# Side-chain edits to an antibody Fv directed at the KH-like domain of Der

The target is the KH-like domain of the GTPase Der from Thermodesulfovibrio yellowstonii: KRVSTSELNRLFSEKLKDVIMSSHGKELKFYYITQVNVAPPTFVVFVNDQSAVKQHHIKFIEKLLRETFHFKFSPINIKIKQRK

The starting design is an antibody Fv: VH: QVQLVQSGAEVKKPGASVKVSCKASGYTFTIYDIHWVRQAPGQGLEWMGTIDPFDGETNYAQKFQGRVSMTRDTSTSTVYMELSSLRYEDTAVYYCARLGGNTIRINYNGKYEIDDYWGQGTLVTVSS VL: QSVLTQPASVSGSPGQSITISCTGTSSDNLGDYPVSWYQQHPGKAPKLMIYEDSSRPSGVSSRFSGSKSGNTASLTISGLQAEDEADYYCFSPVGISNNVFGGGTKLTVL

Co-folded model of the target and the binder:
Amino acid sequence: KRVSTSELNRLFSEKLKDVIMSSHGKELKFYYITQVNVAPPTFVVFVNDQSAVKQHHIKFIEKLLRETFHFKFSPINIKIKQRK
Amino acid sequence: QVQLVQSGAEVKKPGASVKVSCKASGYTFTIYDIHWVRQAPGQGLEWMGTIDPFDGETNYAQKFQGRVSMTRDTSTSTVYMELSSLRYEDTAVYYCARLGGNTIRINYNGKYEIDDYWGQGTLVTVSS
Amino acid sequence: QSVLTQPASVSGSPGQSITISCTGTSSDNLGDYPVSWYQQHPGKAPKLMIYEDSSRPSGVSSRFSGSKSGNTASLTISGLQAEDEADYYCFSPVGISNNVFGGGTKLTVL
Repeated sequence: KRVSTSELNRLFSEKLKDVIMSSHGKELKFYYITQVNVAPPTFVVFVNDQSAVKQHHIKFIEKLLRETFHFKFSPINIKIKQRK
Repeated sequence: QVQLVQSGAEVKKPGASVKVSCKASGYTFTIYDIHWVRQAPGQGLEWMGTIDPFDGETNYAQKFQGRVSMTRDTSTSTVYMELSSLRYEDTAVYYCARLGGNTIRINYNGKYEIDDYWGQGTLVTVSS
Repeated sequence: QSVLTQPASVSGSPGQSITISCTGTSSDNLGDYPVSWYQQHPGKAPKLMIYEDSSRPSGVSSRFSGSKSGNTASLTISGLQAEDEADYYCFSPVGISNNVFGGGTKLTVL
């Protein structure tokens, strides 16, 4: 139920960093992801502008995590933080 | 049950400081930001700032920069808001709140779980 | 320097629909940022009614809907009921590292 930061960011780099996501006419950048809790699984995603993140960005990340790491039957928390 | 319980009402003189506590229960304290919002009598809501209990990172409204300090104690699941150099205009009810936004719970069926939870409010009265 | 502008008051009769507006005032286009709406009855803490422009939390009536077009967000309440009489606030992170409530709108039913 815990996924290492290296595995998460390997997936993140492969599937997410190459995807250009636009929000409010500006490019939304996803820097990295880490898991900070297991019950429920909780992931922190670091971005350039946390206020620009919308529901469909979260849904994309959620589906990617569930499909790749088999979180089919648990709630998932996703926390967005702006990189300092 | 998620609950935010705040410290009791305070009466302060101009120039003093006040520190309001907000004890969280019923959820994992460190995964949701806590906001502080105040409301002067007969007035609207005014956002003061946020604290991330995970790492203590804060973000303050420009109006309060230099006068507000938000801290947390993870061992007691409590956040604190301290407002210094109090003025008559700081008389207000101060709320802590767990607002949605940057922490989102998604069920296995894909349904979002976003709700807000507010403390009961703390009246701070500034008078001479 | 961002300020969210709401009308001071709106009114409607039971069964009607009403709309409360929330407009940004700066180069920060409200379309760039998610908008939430809060309801507050006298003497009580606010309650979230709409998040991310148009989404409803669990337990909020479908009579409440939100929309956003350009620099203006709107809260629409259909089938107006007496208990909808309250103050309503929009809320958004308009501007860098800053969240703002609108000035509030008092809704009067009849």

All structures and binding outcomes here are computed predictions, not assay measurements. Numbering runs sequentially along each chain instead of following an antibody scheme. Binder residues carry the prefix VH or VL, and unprefixed residues belong to the target.

The site combines a strand running from I76 to Q82 with a helix bearing Q55, I58, K59, E62 and R66. In the starting model, CDR-H3 pairs with the strand through backbone hydrogen bonds and rests side chains against the helix. Acidic residues of CDR-H1 and CDR-H2 form salt bridges with K79 and K81, while VL meets H24, S51 and Q55. Each variant is compared with the parent sequence, the best design up to that point, and its edits are carried forward only if it ranks higher.

1. VH T28→S edits a CDR-H1 threonine that only grazes N37. Predicted binding is judged equivalent to that of the parent sequence. Serine makes the same marginal contact, so the missing methyl group probably contributes little.

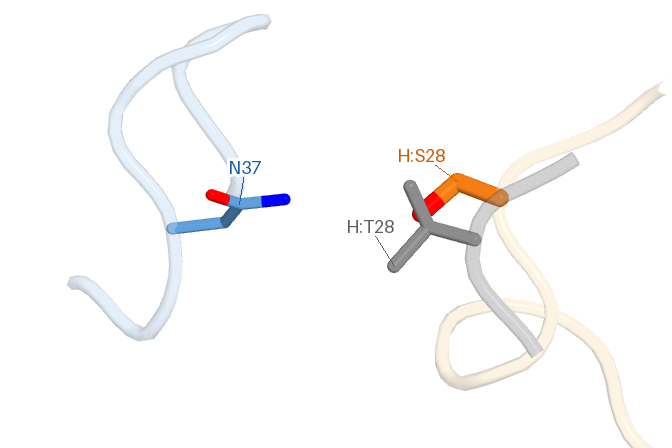
VH T28→S beside N37, with the old side chain gray, the new one orange and target residues blue, as in all close-ups. Only one of the repeated predictions is pictured each time, with dashes for its possible hydrogen bonds; the text follows the consensus of the predictions, so the two can differ.

2. VH Y108→P replaces a CDR-H3 tyrosine lying against F73. The prediction places this variant above the parent sequence, and the edit is kept. Proline touches both F73 and S74. Its compact ring may fit this target loop more closely, and may also restrain CDR-H3.

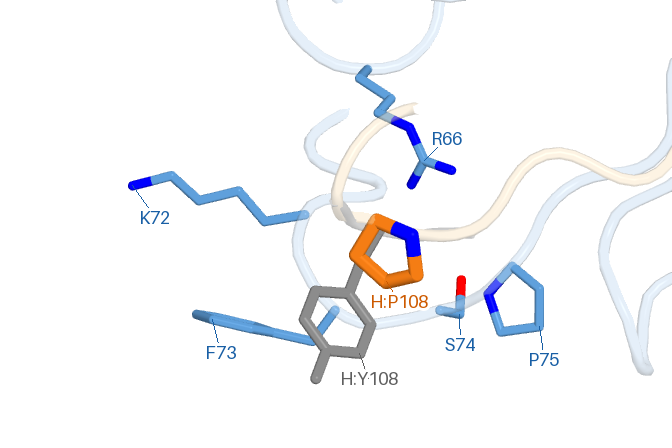
VH Y108→P with R66 and the loop from K72 to P75.

3. VH T103→A shortens a CDR-H3 residue in contact with N77 and K79. The edit has no appreciable effect on predicted binding. Alanine retains only K79. Elsewhere, among other shifts, VL Y33 gains hydrogen bonds to K26 and D49, and VL E52 loses its bond to Q55. The threonine appears dispensable, perhaps because strand pairing relies on the backbone.

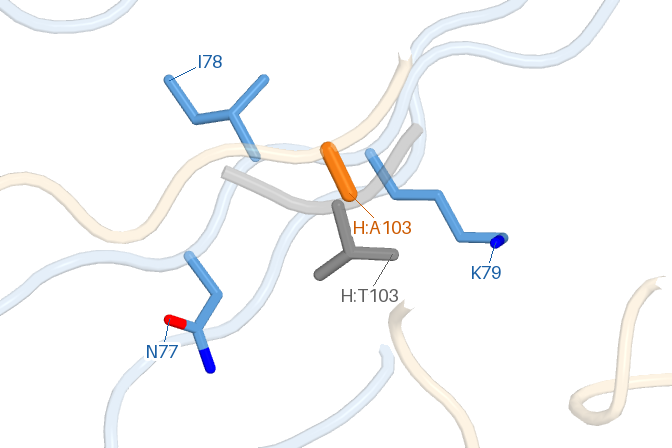
VH T103→A with N77, I78 and K79.

4. VH T103→Y puts an aromatic ring at the same position, where threonine meets N77 and K79. For modelled binding, this edit is detrimental. Tyrosine keeps K79, but both it and VH R105 are out of contact with N77. Since alanine gives up N77 without penalty, bulk beside the paired strand is the likelier problem.

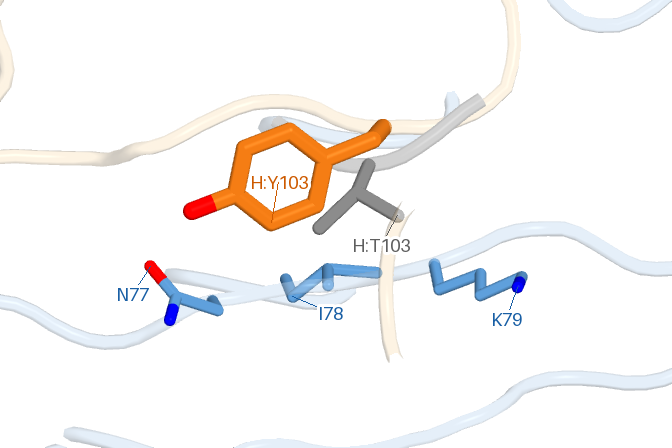
VH T103→Y with N77, I78 and K79.

5. VH D52→V removes a CDR-H2 aspartate that forms salt bridges with K79 and K81. Computed binding is judged worse than that of the parent sequence. Valine only brushes the lysines and cannot offset their charge, which probably explains the loss.

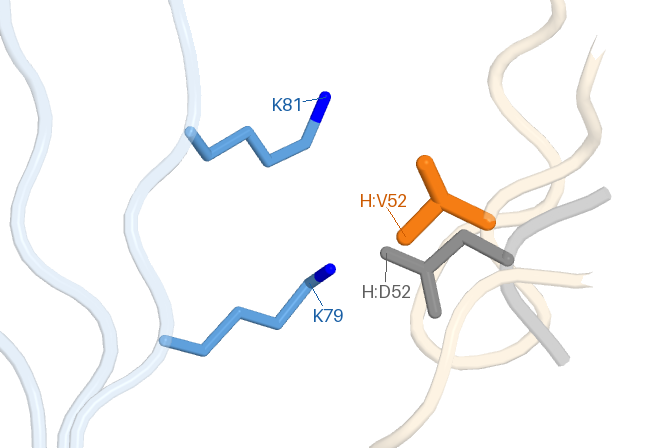
VH D52→V with K79 and K81.

6. VH I106→L + VL D32→S + VL Y33→P alters CDR-H3 and CDR-L1. The isoleucine lies against E62 and I78, with backbone hydrogen bonds to R66 and I76. Both VL residues touch H24, and the tyrosine also meets S51. The prediction puts the variant level with the parent sequence. Leucine preserves the old contacts and adds packing against I58 and I76. Serine stays by H24 and bonds to K54 through its backbone, while proline makes no lasting contact. Gains and losses may cancel, but the edits cannot be separated.

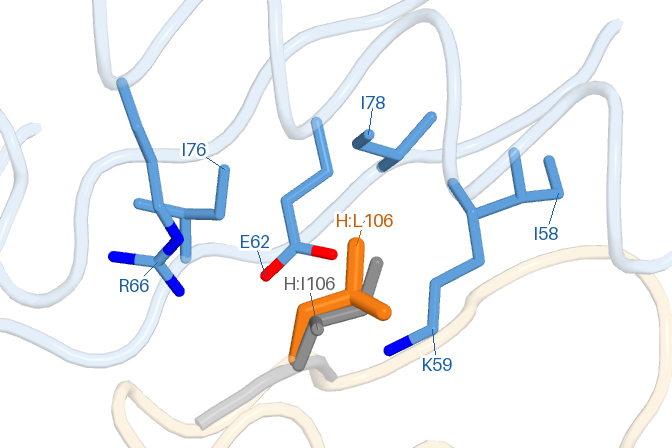
VH I106→L with I58, E62, R66, I76 and I78.

7. VH I31→P + VH E57→L + VH I106→M changes residues that respectively touch N37 and T42, pair with K81, and lie against E62 and I78. The combination greatly weakens predicted binding. No reliable pose emerges, so contacts cannot explain the result. Proline might distort CDR-H1, but no single edit can be blamed.

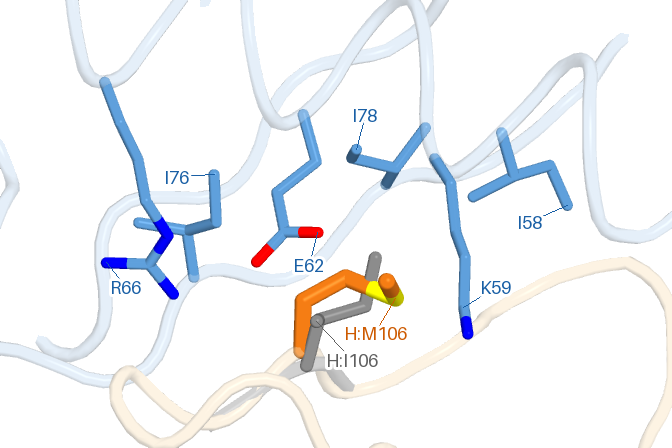
VH I106→M with I58, E62, R66, I76 and I78.

8. VH Y32→F + VH P108→L + VL D32→L replaces a CDR-H1 tyrosine skimming N77, the proline on F73 and S74, and the aspartate against H24. For predicted binding, the set is detrimental. Both VH positions keep their contacts, whereas VL L32 loses both packing and a backbone hydrogen bond with H24. That loss is a plausible cause, although the larger side chain at VH 108 could also contribute.

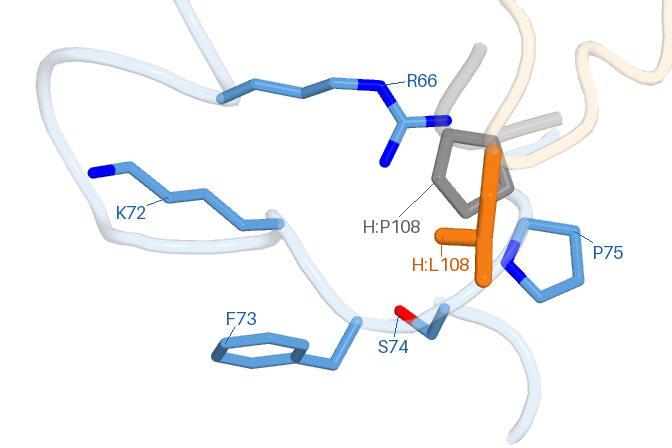
VH P108→L with R66 and the loop from K72 to P75.

9. VL P34→Y edits a CDR-L1 proline that scarcely reaches S51. Predicted binding is judged far better, and the variant becomes the parent sequence. Tyrosine lies against K54 and hydrogen-bonds to the backbone of Q55, while VL D32 gains a backbone bond to K54. The ring probably spans a gap that proline leaves open, offering a flat face to the lysine and a polar group to the start of the helix.

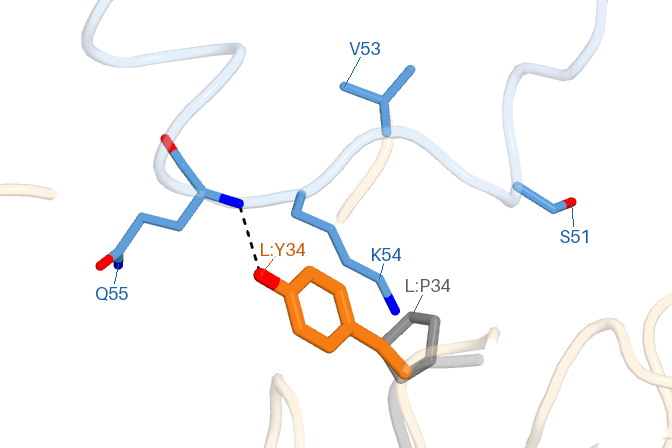
VL P34→Y with S51, V53, K54 and Q55.

10. VH N107→D + VL V94→F + VL I96→P changes a CDR-H3 asparagine whose backbone bonds to R66, and two CDR-L3 residues without stable target contacts. The prediction places the variant above the parent sequence, and all three edits are kept. VL P96 now meets Q50 and Q82, VL F94 grazes S51, and VH D107 retains the backbone bond. The new CDR-L3 packing may help, as may a negative charge near R66, but neither is tested alone.

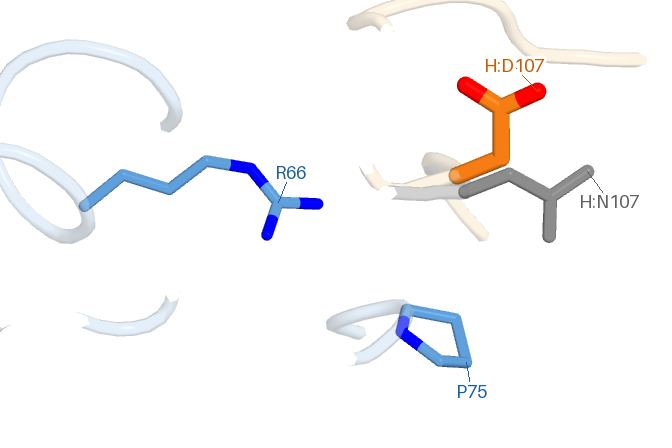
VH N107→D with R66 and P75.

11. VH E57→F replaces a CDR-H2 glutamate paired with K81. The edit leaves modelled binding essentially unchanged. Phenylalanine hardly reaches the lysine, but VH D52 and VH D55 still pair with it, which may make this salt bridge redundant.

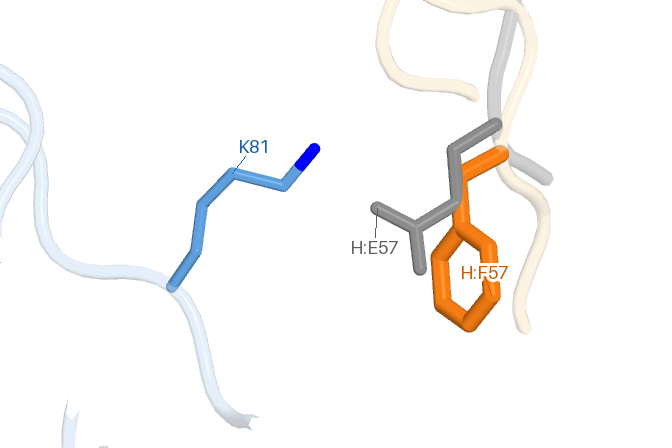
VH E57→F with K81.

12. VH F54→V + VH D107→Q + VH Y112→S edits the CDR-H2 ring on V36, the aspartate beside R66, and a CDR-H3 tyrosine that hydrogen-bonds to Q55 and lies along Q55 and K59. For computed binding, the combination is detrimental. Glutamine keeps the backbone bond to R66, but valine loses V36 and serine only skims K59. Lost aromatic packing is a likely cause, though the share of each edit is unknown.

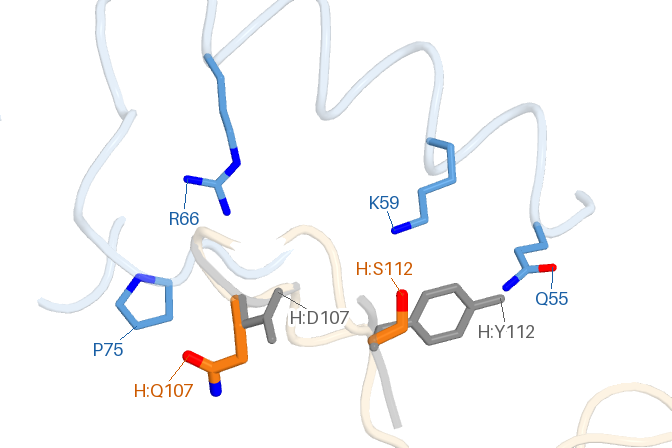
VH D107→Q + VH Y112→S with Q55, K59, R66 and P75.

13. VH P108→V replaces the proline resting on F73 and S74. Predicted binding is judged equivalent to that of the parent sequence. Valine touches the same residues, suggesting that a compact nonpolar shape matters more here than the backbone restraint peculiar to proline.

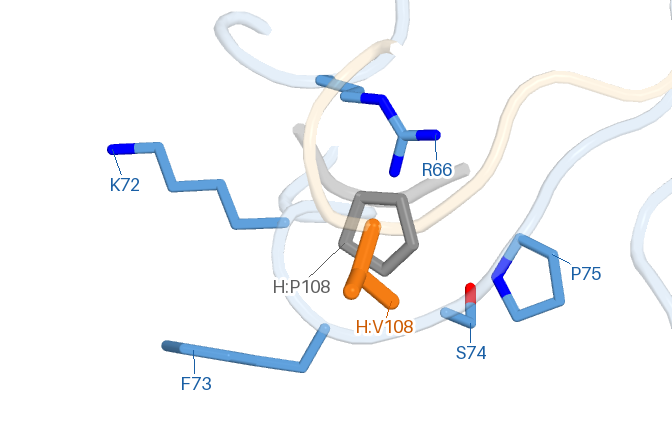
VH P108→V with R66 and the loop from K72 to P75.

14. VL G31→D adds a side chain to a CDR-L1 glycine with no persistent target contact. The prediction puts it level with the parent sequence. Aspartate just reaches H24, and is probably too peripheral to matter.

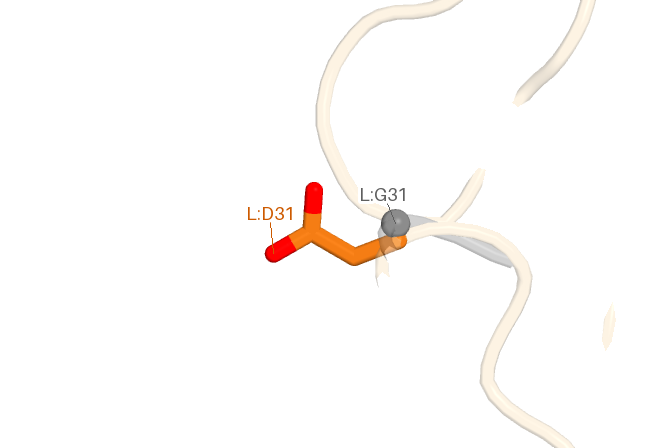
VL G31→D, with no target residue near enough to draw.

15. VL P93→L edits a CDR-L3 proline in glancing contact with S51. It has no clear effect on predicted binding. Leucine settles against Q50 while VL P96 loses that contact, so one interaction seems to substitute for the other.

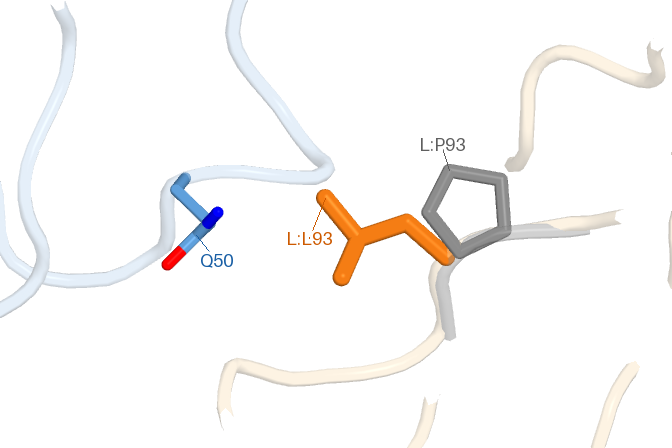
VL P93→L with Q50.

16. VL Y34→P restores the original proline in place of the tyrosine engaging K54 and the Q55 backbone. For predicted binding, the reversal is detrimental. Proline again only grazes S51, and VH Y112 loses its hydrogen bond to Q55. The tyrosine therefore appears to remain important after the later edits.

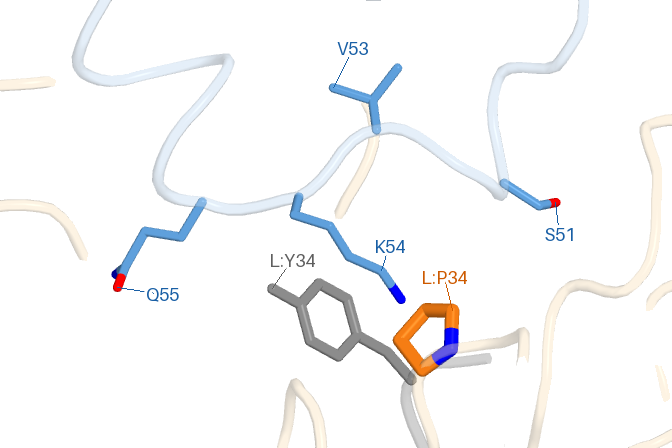
VL Y34→P with S51, V53, K54 and Q55.

The best design overall is variant 10, which carries VH Y108→P + VL P34→Y + VH N107→D + VL V94→F + VL I96→P. It is predicted to bind far better than the starting design, and its interface is modelled with confidence.

Its sequence is: VH: QVQLVQSGAEVKKPGASVKVSCKASGYTFTIYDIHWVRQAPGQGLEWMGTIDPFDGETNYAQKFQGRVSMTRDTSTSTVYMELSSLRYEDTAVYYCARLGGNTIRIDPNGKYEIDDYWGQGTLVTVSS VL: QSVLTQPASVSGSPGQSITISCTGTSSDNLGDYYVSWYQQHPGKAPKLMIYEDSSRPSGVSSRFSGSKSGNTASLTISGLQAEDEADYYCFSPFGPSNNVFGGGTKLTVL

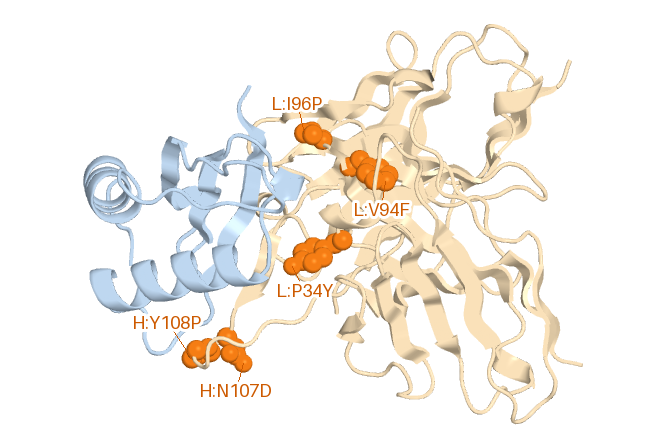
The final complex, with the target pale blue, the binder pale orange and side chains that differ from the start as orange spheres.

The predictions favor a binder that pairs its backbone with the target strand at VH 102, 104 and 106, and sets aliphatic side chains at the latter two against the helix. K79 and K81 call for acidic partners, supplied by VH D33, VH D52 and VH D55, whereas the charge at VH 57 can be spared. The clearest preference is for tyrosine at VL 34, against K54 and Q55. A compact nonpolar residue, proline or valine, suits VH 108, and a small one suits VH 103. Aromatic rings at VH 54 and VH 112, aspartate at VH 107 and proline at VL 96 are supported only by combined edits. The predictions argue against a bulky ring at VH 103, a nonpolar replacement for VH D52 and proline at VL 34, and, less certainly, against removing the rings at VH 54 and VH 112 together.